Reading an Antibody Interface with a DUF721 Protein

A tryptophan on a helix, with a glutamine next to it and a glutamate one turn along, is the landmark of this site. The target is a DUF721 domain-containing protein from Acidobacteriota, possibly just one domain of it, and the binder is an antibody Fv. Every structure and binding effect described here is predicted by computation, not measured.

Target sequence: MPAALMELLRTTPLSVGKVGFAWRAVVGPAIERATSVKLEGDMLIVETTSPQWANEIRRSSATILMRLESFLGKDVVKSITVRRHHR

Starting design: VH: EVKLVESGGGLVQPGGSLTLSCATSGFTYDFGLMYWVRQTPEKRLEWVAYIFVFSGSTYYSDAVKGRFTISRDNAKNTLFLQMSRLKSEDTAVYYCAREGRLDIEYWGQGTSVTVSS VL: DVVMTQTPLSLPVSLGDQASISCRSSQSFLDSKGKNLLHWYLQKPGQSPKLLIYKVSNRVSGVPDRFSGSGSGTDFTLKISRVEAEDLGVYFCSQEGLDPQLTFGGGTKLEIK

Backbone model:
């Protein structure tokens, strides 16, 4: 990810759009299109109907959190909870 | 800018082994999904294997499970497909493909594998 | 086990004709915004497949507006309003499942009569 884009994201105010943009930038479009995210307090809730993506996100959560910190700043997202969504 | 270049194809006998490589460049991130997809002589396209570049988790189609191994070398930006116990049904042009801003957007030129006596 | 069926397998046309290619899928996959994950590729002779249309109807940059995609659910169509020589080749529909296994249709060869 280009350093200039990361700096711009870090300095803008926290919003639903900023969280969504950071999510896609960290996990890529394949995961992003199969998920929805919201930040409740400092917990990022990730919903998906895909068992495979749910498992991949859980397996990768430490790395995802580290990269989200680069975009959103320290202490914004401290944990990730993956919920399987039934339509 | 984004380039994928496959190599390592050739003629091999049934039961033989071959390793394909896909050199990648122009990516500035270490996430995403990469595939090996093959095109049979009948021109049918079939996925072979994929890897999450981010975590290294790997997945295989039933046709190749237990015989092929997908892997990558992050330092060299290279994707590999190690093929063993090759069968005539594995004869195909093998493409590597990668997710971009559109889902699976980038394809290499392909490398040909022929399995025959 | 997703099955994708393209018709016709071969489509002979004269230059300037309209062409229509059908793709039917046994199962439908949607992204988180409700869009079908159905794509169209063109493979010209001697080349690799190239993405032409993504998510049913969105043309990739540089693709002429004579190409249009439509459909929903399990039935999809690619139309070419006025076929040109550069449009010849094999067209594939493709669908990506949420457990990202790619499935391709059998292909439709667009060729001159």
């Amino acid at each position: 990810m280009p350093a200039a884009l990361m700096e711009l994201l870090r300095t803008t105010p926290l919003s639903v759009g900023k969280v969504g943009f950071a999510w896609r930038a960290v996990v890529g479009p394949a995961i992003e299109r199969a998920t929805s995210v919201k930040l409740e307090g400092d917990m990022l809730i990730v919903e998906t109907t895909s068992p495979q993506w749910a498992n991949e996100i859980r397996r990768s959560s430490a790395t995802i959190l580290m990269r989200l910190e680069s975009f959103l700043g320290k202490d914004v997202v401290k944990s990730i909870t993956v919920r399987r969504h039934h339509r | 800018e984004v380039k994928l270049v496959e190599s390592g194809g050739g003629l091999v006998q049934p039961g033989g082994s071959l390793t394909l490589s896909c050199a990648t460049s122009g990516f500035t991130y270490d996430f995403g999904l990469m595939y090996w997809v093959r095109q049979t002589p009948e021109k049918r396209l079939e996925w072979v294997a994929y890897i999450f570049v981010f975590s290294g988790s790997t997945y295989y189609s039933d046709a190749v499970k237990g015989r092929f191994t997908i892997s990558r070398d992050n330092a060299k930006n290279t994707l590999f497909l190690q093929m063993s116990r090759l069968k005539s049904e594995d004869t195909a042009v093998y493409y590597c493909a990668r997710e971009g801003r559109l889902d699976i957007e980038y394809w290499g030129q392909g490398t040909s594998v022929t399995v025959s006596s | 086990d997703v099955v994708m069926t393209q018709t016709p397998l071969s489509l002979p046309v004269s230059l300037g004709d309209q062409a229509s290619i059908s793709c039917r899928s046994s199962q439908s996959f949607l992204d988180s915004k409700g869009k079908n994950l159905l794509h169209w590729y063109l493979q010209k002779p001697g080349q690799s497949p190239k993405l032409l249309i993504y998510k049913v109807s969105n043309r990739v940059s540089g693709v002429p507006d004579r190409f249009s995609g439509s459909g929903s659910g399990t039935d999809f169509t690619l139309k070419i309003s006025r076929v040109e020589a550069e449009d010849l080749g094999v067209y594939f529909c493709s669908q990506e499942g949420l457990d990202p296994q790619l499935t391709f249709g059998g292909g439709t060869k667009l060729e001159i009569k």

Binder residues carry H: for the heavy chain or L: for the light chain, and target residues have no prefix. Numbering runs sequentially along each chain. Each candidate is made from the best design so far and compared with it.

1. Q: In CDR-H2, H:Ser55 hydrogen bonds to Glu56. What happens with tyrosine in place of H:Ser55? A: The candidate is a far poorer predicted binder, and the starting design stays. No reliable pose emerges. Tyrosine also has a hydroxyl, but carries it on a large ring that probably cannot fit where serine does.

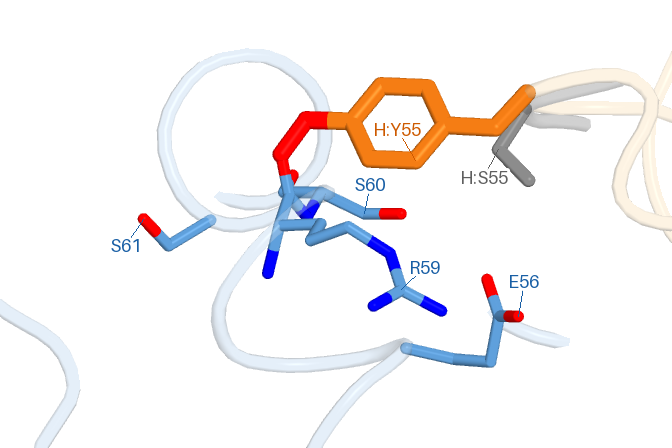
Tyrosine (orange) in place of H:Ser55 (gray), with target residues Glu56, Arg59 and Ser60 in blue. In every panel, a dashed line is a polar contact in that particular model; the discussion ignores those that don't recur across predictions.

2. Q: L:Asp99 in CDR-L3 rests against Gln52. How does tryptophan in place of L:Asp99 fare? A: It scores below the starting design and is dropped. Its placement on the target is uncertain, so there are no new contacts to trust. The bulky ring may crowd this polar spot.

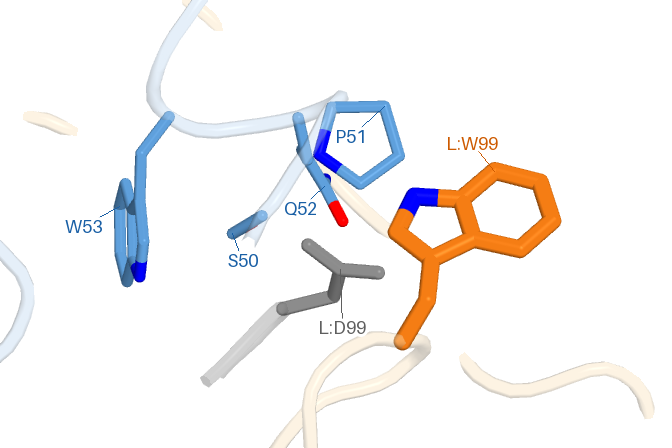
Tryptophan in place of L:Asp99, with Ser50, Gln52 and Trp53.

3. Q: What about asparagine in place of L:Asp99, the same neighbour of Gln52? A: The modelled interface improves, and this becomes the best design so far. Asparagine still lies against Gln52, while H:Phe31 gains contact with Ile64. The amide keeps aspartate's size, sheds its charge and can donate hydrogen bonds, which plausibly suits an uncharged polar patch.

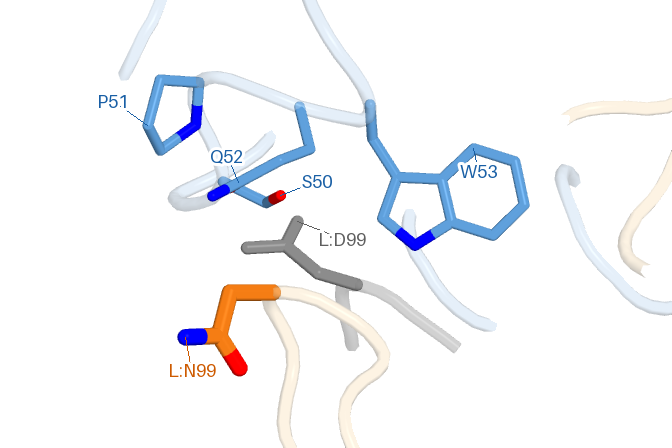
Asparagine in place of L:Asp99, with Ser50, Gln52 and Trp53.

4. Q: H:Leu102 in CDR-H3 only grazes Arg33. What does tryptophan in place of H:Leu102 do? A: The candidate scores level with the best design so far and is not kept. The new residue hydrogen bonds to Arg33 through its backbone. Such a bond needs no particular side chain, so the ring seems to add little.

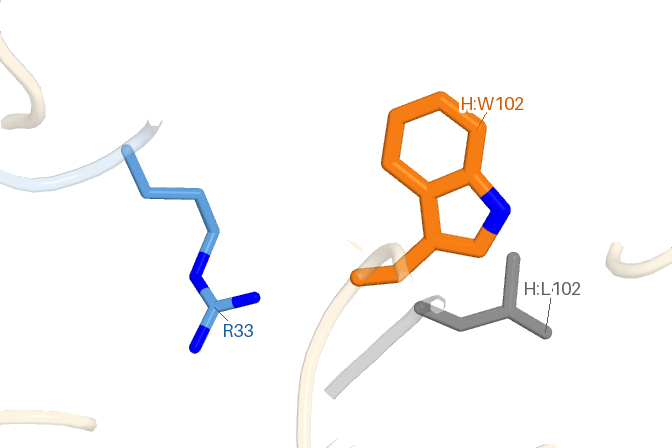
Tryptophan in place of H:Leu102, with Arg33.

5. Q: H:Leu33 in CDR-H1 packs against Trp53. What follows from serine in place of H:Leu33? A: The modelled interface deteriorates sharply, so leucine stays. The binder no longer settles into a dependable pose. A small polar side chain probably cannot supply the hydrophobic surface that leucine offers the tryptophan ring.

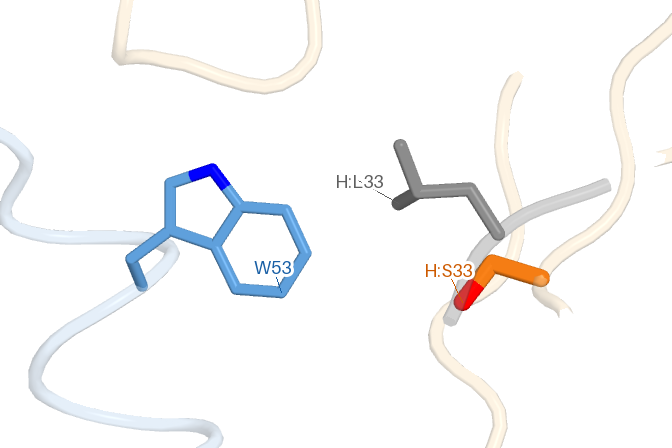
Serine in place of H:Leu33, overlaid on the earlier pose, with Trp53.

6. Q: H:Ser55 now bonds to Glu56 through both backbone and side chain, and touches Arg59. How does glutamate in place of H:Ser55 compare? A: It scores far below the best design so far and is discarded. Again no convincing pose appears. Like tyrosine, glutamate may be too long for this position, and it also brings a negative charge close to Glu56.

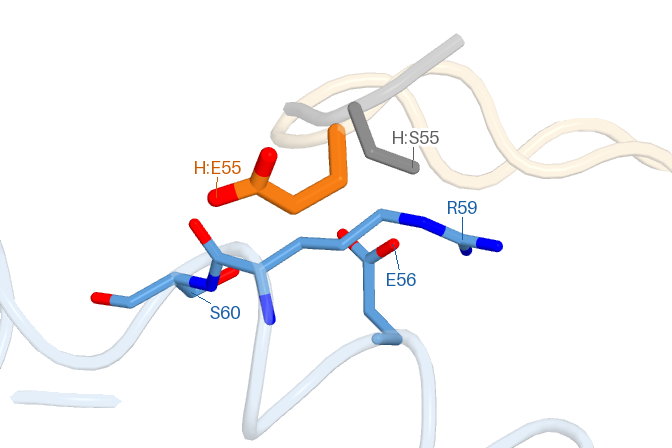
Glutamate in place of H:Ser55, overlaid on the earlier pose, with Glu56, Arg59 and Ser60.

7. Q: H:Glu99 in CDR-H3 lies against Ala30 and forms a salt bridge with Arg33. What comes of asparagine in place of H:Glu99? A: Predicted binding is essentially unchanged, and glutamate is retained. Asparagine hardly reaches either partner. However, H:Tyr50 gains a hydrogen bond to Gln52, L:Pro100 packs against that glutamine, and the H:Leu102 backbone bonds to Arg33. These gains may offset the missing salt bridge.

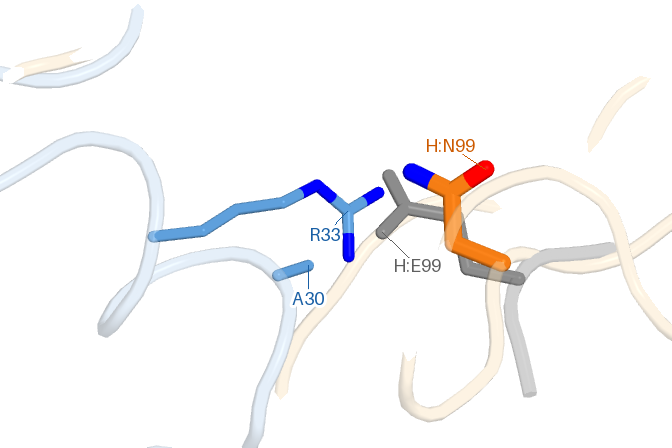
Asparagine in place of H:Glu99, with Ala30 and Arg33.

8. Q: H:Phe54 in CDR-H2 sits against Ser60 and Thr63. What is the effect of serine in place of H:Phe54? A: This candidate is a poorer predicted binder and is set aside. Serine hydrogen bonds to Glu56 and Ser60, and some contacts form elsewhere, but H:Ser55 loses its backbone bond to Glu56. The new polar contacts apparently do not repay the loss of the ring's packing.

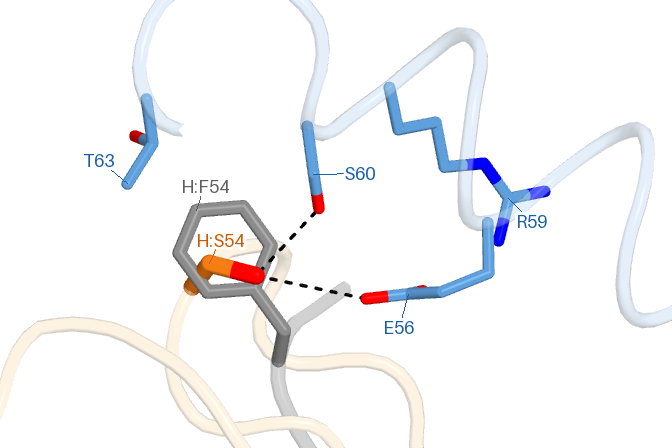
Serine in place of H:Phe54, with Glu56, Ser60 and Thr63.

9. Q: The backbone of L:Leu98 in CDR-L3 hydrogen bonds to Ser50 and Trp53. What happens with proline in place of L:Leu98? A: The candidate scores above the best design so far and takes its place. Only the Ser50 bond remains, but H:Tyr50 now packs against and bonds to Gln52, and L:Ser32 packs against Thr35. Proline restricts the backbone and may hold the loop in a shape that helps other residues engage.

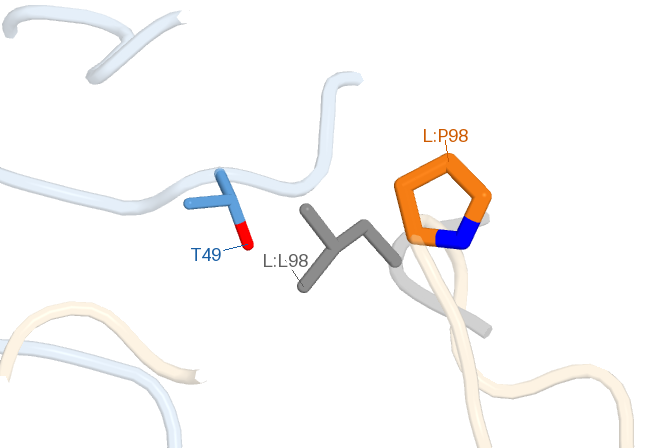
Proline in place of L:Leu98, with the earlier binder overlaid on the new pose, near Thr49.

10. Q: L:Asp31 in CDR-L1 makes only glancing contact with Arg33. How does phenylalanine in place of L:Asp31 fare? A: The modelled interface holds steady, and the mutation is not adopted. The ring merely brushes Ala34 and Thr49. L:Pro98 gains contact with Thr49, while L:Ser32 loses its packing on Thr35 and L:Lys33 its bond to that residue's backbone. The ring seems to find little to bury itself against.

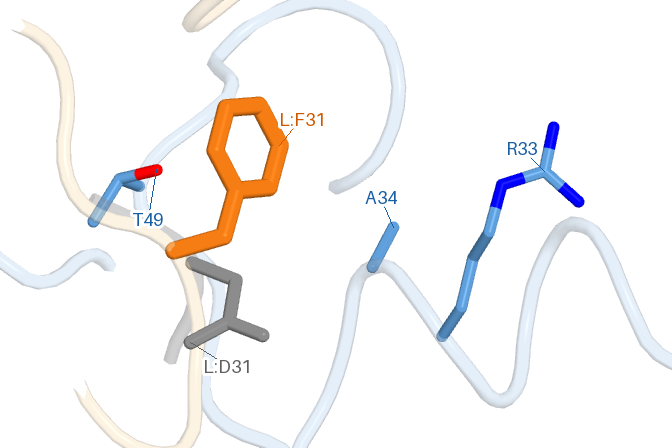
Phenylalanine in place of L:Asp31, with Arg33, Ala34 and Thr49.

11. Q: L:Leu37 in CDR-L1 has no consistent contact with the target. What does glutamate in place of L:Leu37 do? A: The result is a much poorer predicted binder, and leucine remains. Glutamate forms a salt bridge with Arg33, and the H:Arg101 backbone bonds to Arg24, but H:Tyr50 and L:Pro100 both stop packing against Gln52. Those losses may contribute, though the contacts do not fully explain so large a drop.

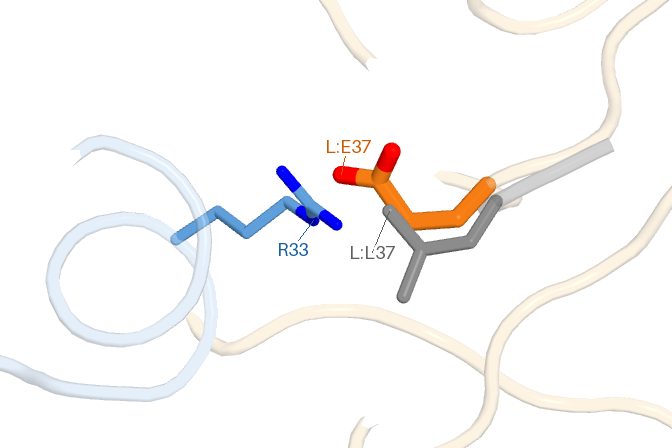
Glutamate in place of L:Leu37, with the earlier binder overlaid on the new pose, near Arg33.

12. Q: L:Pro98 bonds to Ser50 through its backbone. What follows from threonine in place of L:Pro98? A: The modelled interface deteriorates, so proline is kept. The Ser50 bond survives, but H:Tyr50 loses its hold on Gln52 and L:Asn99 its bond to the Gln52 backbone. With both leucine and threonine behind proline, loop shape looks like the thing that matters here.

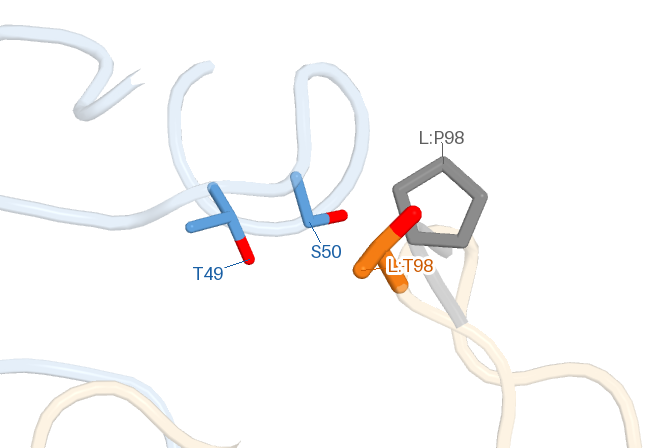
Threonine in place of L:Pro98, with Thr49 and Ser50.

13. Q: H:Ser57 in CDR-H2 hydrogen bonds to Arg59. How does glycine in place of H:Ser57 compare? A: It scores below the best design so far and goes no further. Glycine scarcely meets Arg59, and L:Pro98 loses its backbone bond to Ser50. Removing the hydroxyl takes away a bonding partner, and the added flexibility may also loosen the loop.

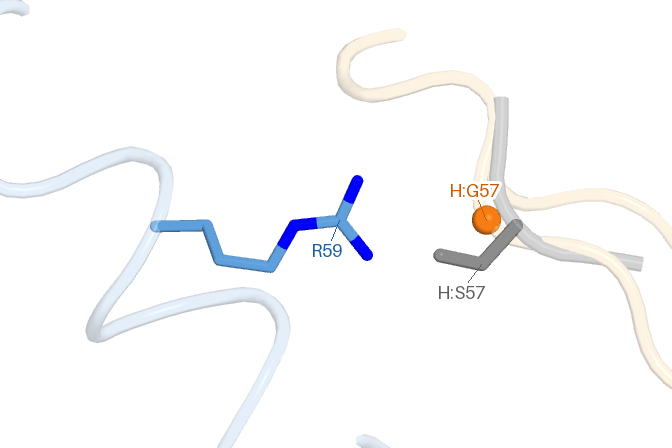
Glycine in place of H:Ser57, with Arg59.

14. Q: L:Asn99 packs against Gln52 and hydrogen bonds to Ser50 and the Gln52 backbone. What comes of valine in place of L:Asn99? A: Predicted binding falls steeply, and asparagine stays. Valine still touches Gln52 but makes neither bond, and the pose shifts. Contacts appear at Ala30 and Arg33, while H:Tyr50 leaves Gln52 and H:Phe31 leaves Ile31. Together with the aspartate and tryptophan results, this suggests a need for a compact, neutral hydrogen-bonding group.

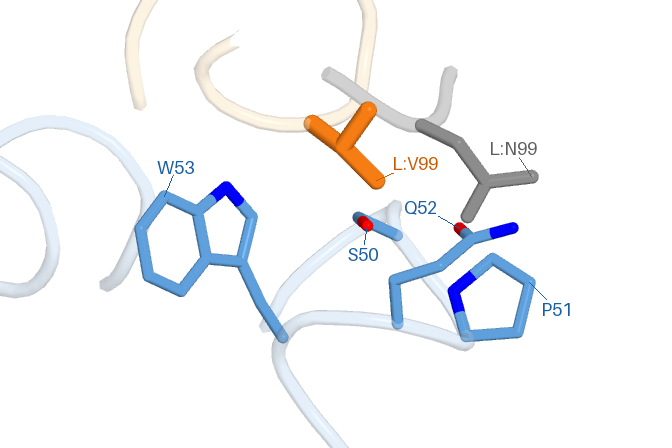
Valine in place of L:Asn99, with Ser50, Gln52 and Trp53.

15. Q: H:Phe52 in CDR-H2 packs against Gln52, Trp53 and Glu56. What is the effect of valine in place of H:Phe52? A: The candidate is a better predicted binder and becomes the best design so far. Valine packs only against Trp53, and the pose shifts. H:Phe31 trades Val27, Ile31 and Ser60 for Ala25 and Gly28, and the H:Asp30 backbone bonds to Arg67. The smaller side chain may let the heavy chain settle more comfortably while keeping a hydrophobic contact with the tryptophan.

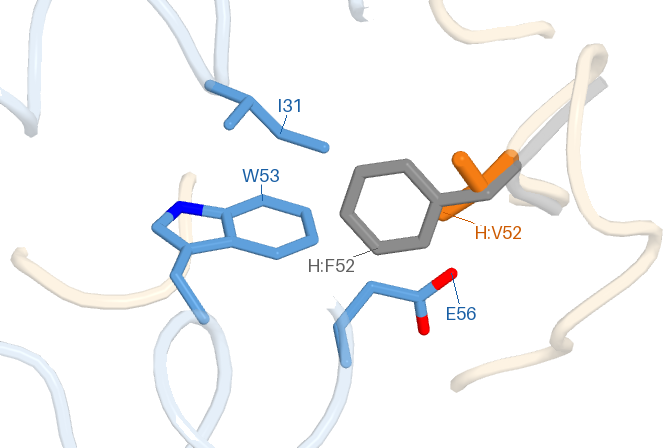
Valine in place of H:Phe52, with the earlier binder overlaid on the new pose, near Ile31, Trp53 and Glu56.

16. Q: In this pose, L:Leu37 lightly touches Arg33. How does glutamate in place of L:Leu37 fare here? A: It scores about even with the best design so far and is not carried forward. Glutamate packs against Arg33 and forms a salt bridge with it. L:Lys33 pairs with Glu32 and L:Pro100 reaches Ala30, but H:Tyr50 loses Trp53. The mutation that was so costly in candidate 11 is now neutral, so its effect appears to depend on the surrounding pose.

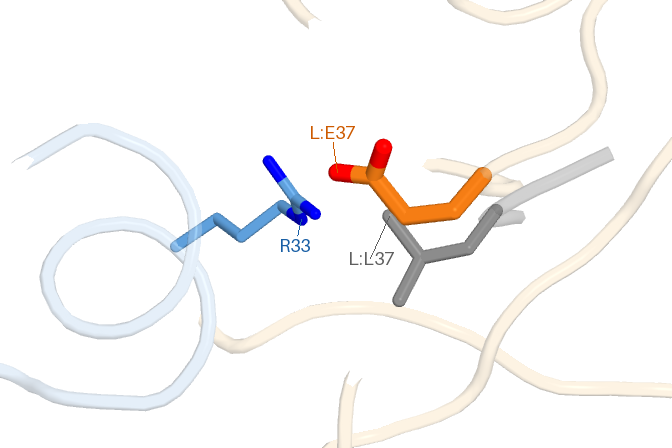
Glutamate in place of L:Leu37, with Arg33.

17. Q: H:Phe54 now nestles against Val27, Ile31, Ser60 and Ile64. What happens with isoleucine in place of H:Phe54? A: The modelled interface deteriorates, and phenylalanine is retained. Isoleucine packs against Thr63 and Arg67 instead. The H:Leu102 backbone gains a bond to Arg33, but H:Tyr50 loses Trp53 and H:Tyr59 its bond to Arg59. Since serine also fell short, this position probably needs a broad ring and not just a hydrophobic side chain.

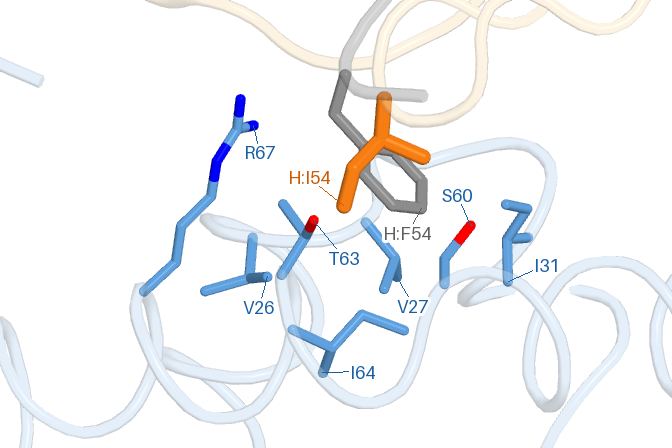
Isoleucine in place of H:Phe54, with Val27, Ile31, Ser60, Thr63, Ile64 and Arg67.

The best design overall is candidate 15, with asparagine in place of L:Asp99, proline in place of L:Leu98 and valine in place of H:Phe52. It is a far better predicted binder than the starting design, and its interface is modelled with confidence.

Final design: VH: EVKLVESGGGLVQPGGSLTLSCATSGFTYDFGLMYWVRQTPEKRLEWVAYIVVFSGSTYYSDAVKGRFTISRDNAKNTLFLQMSRLKSEDTAVYYCAREGRLDIEYWGQGTSVTVSS VL: DVVMTQTPLSLPVSLGDQASISCRSSQSFLDSKGKNLLHWYLQKPGQSPKLLIYKVSNRVSGVPDRFSGSGSGTDFTLKISRVEAEDLGVYFCSQEGPNPQLTFGGGTKLEIK

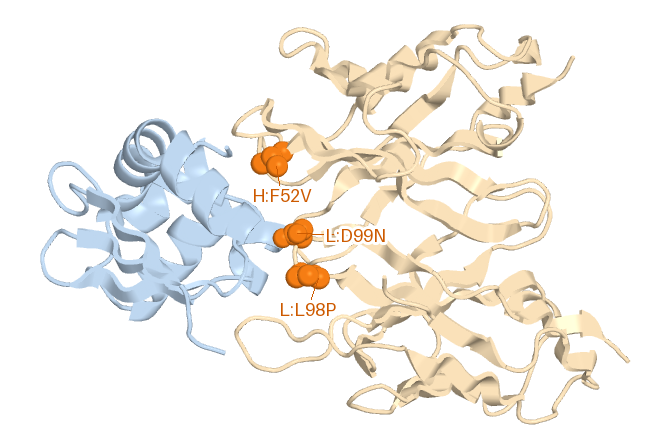
The whole final complex, with the target in pale blue, the binder in pale orange and the mutated side chains as orange spheres.

What does this target want from a binder? The predictions favor hydrophobic contact around Trp53, supplied by H:Tyr50, a modest valine at H:52 and L:Pro100. They also favor leucine at H:33, which ends up against Ala30, and an aromatic ring at H:54 to cover Val27, Ile31 and Ile64. Beside Glu56 and Arg59, they prefer small hydroxyl side chains at H:55 and H:57. Near Ser50 and Gln52, they favor a rigid proline at L:98 followed by a neutral amide at L:99.

Acidic residues meet the target's arginines: H:Asp30 pairs with Arg67, H:Asp103 with Arg24 and Arg33, and H:Glu99 and L:Glu96 with Arg33. Yet removing one salt bridge to Arg33 changes little, and adding one brings no predicted gain. The changes to avoid are bulk or negative charge at H:55, large or nonpolar side chains at L:99, and stripping away the hydrophobic side chains at H:33 and H:54.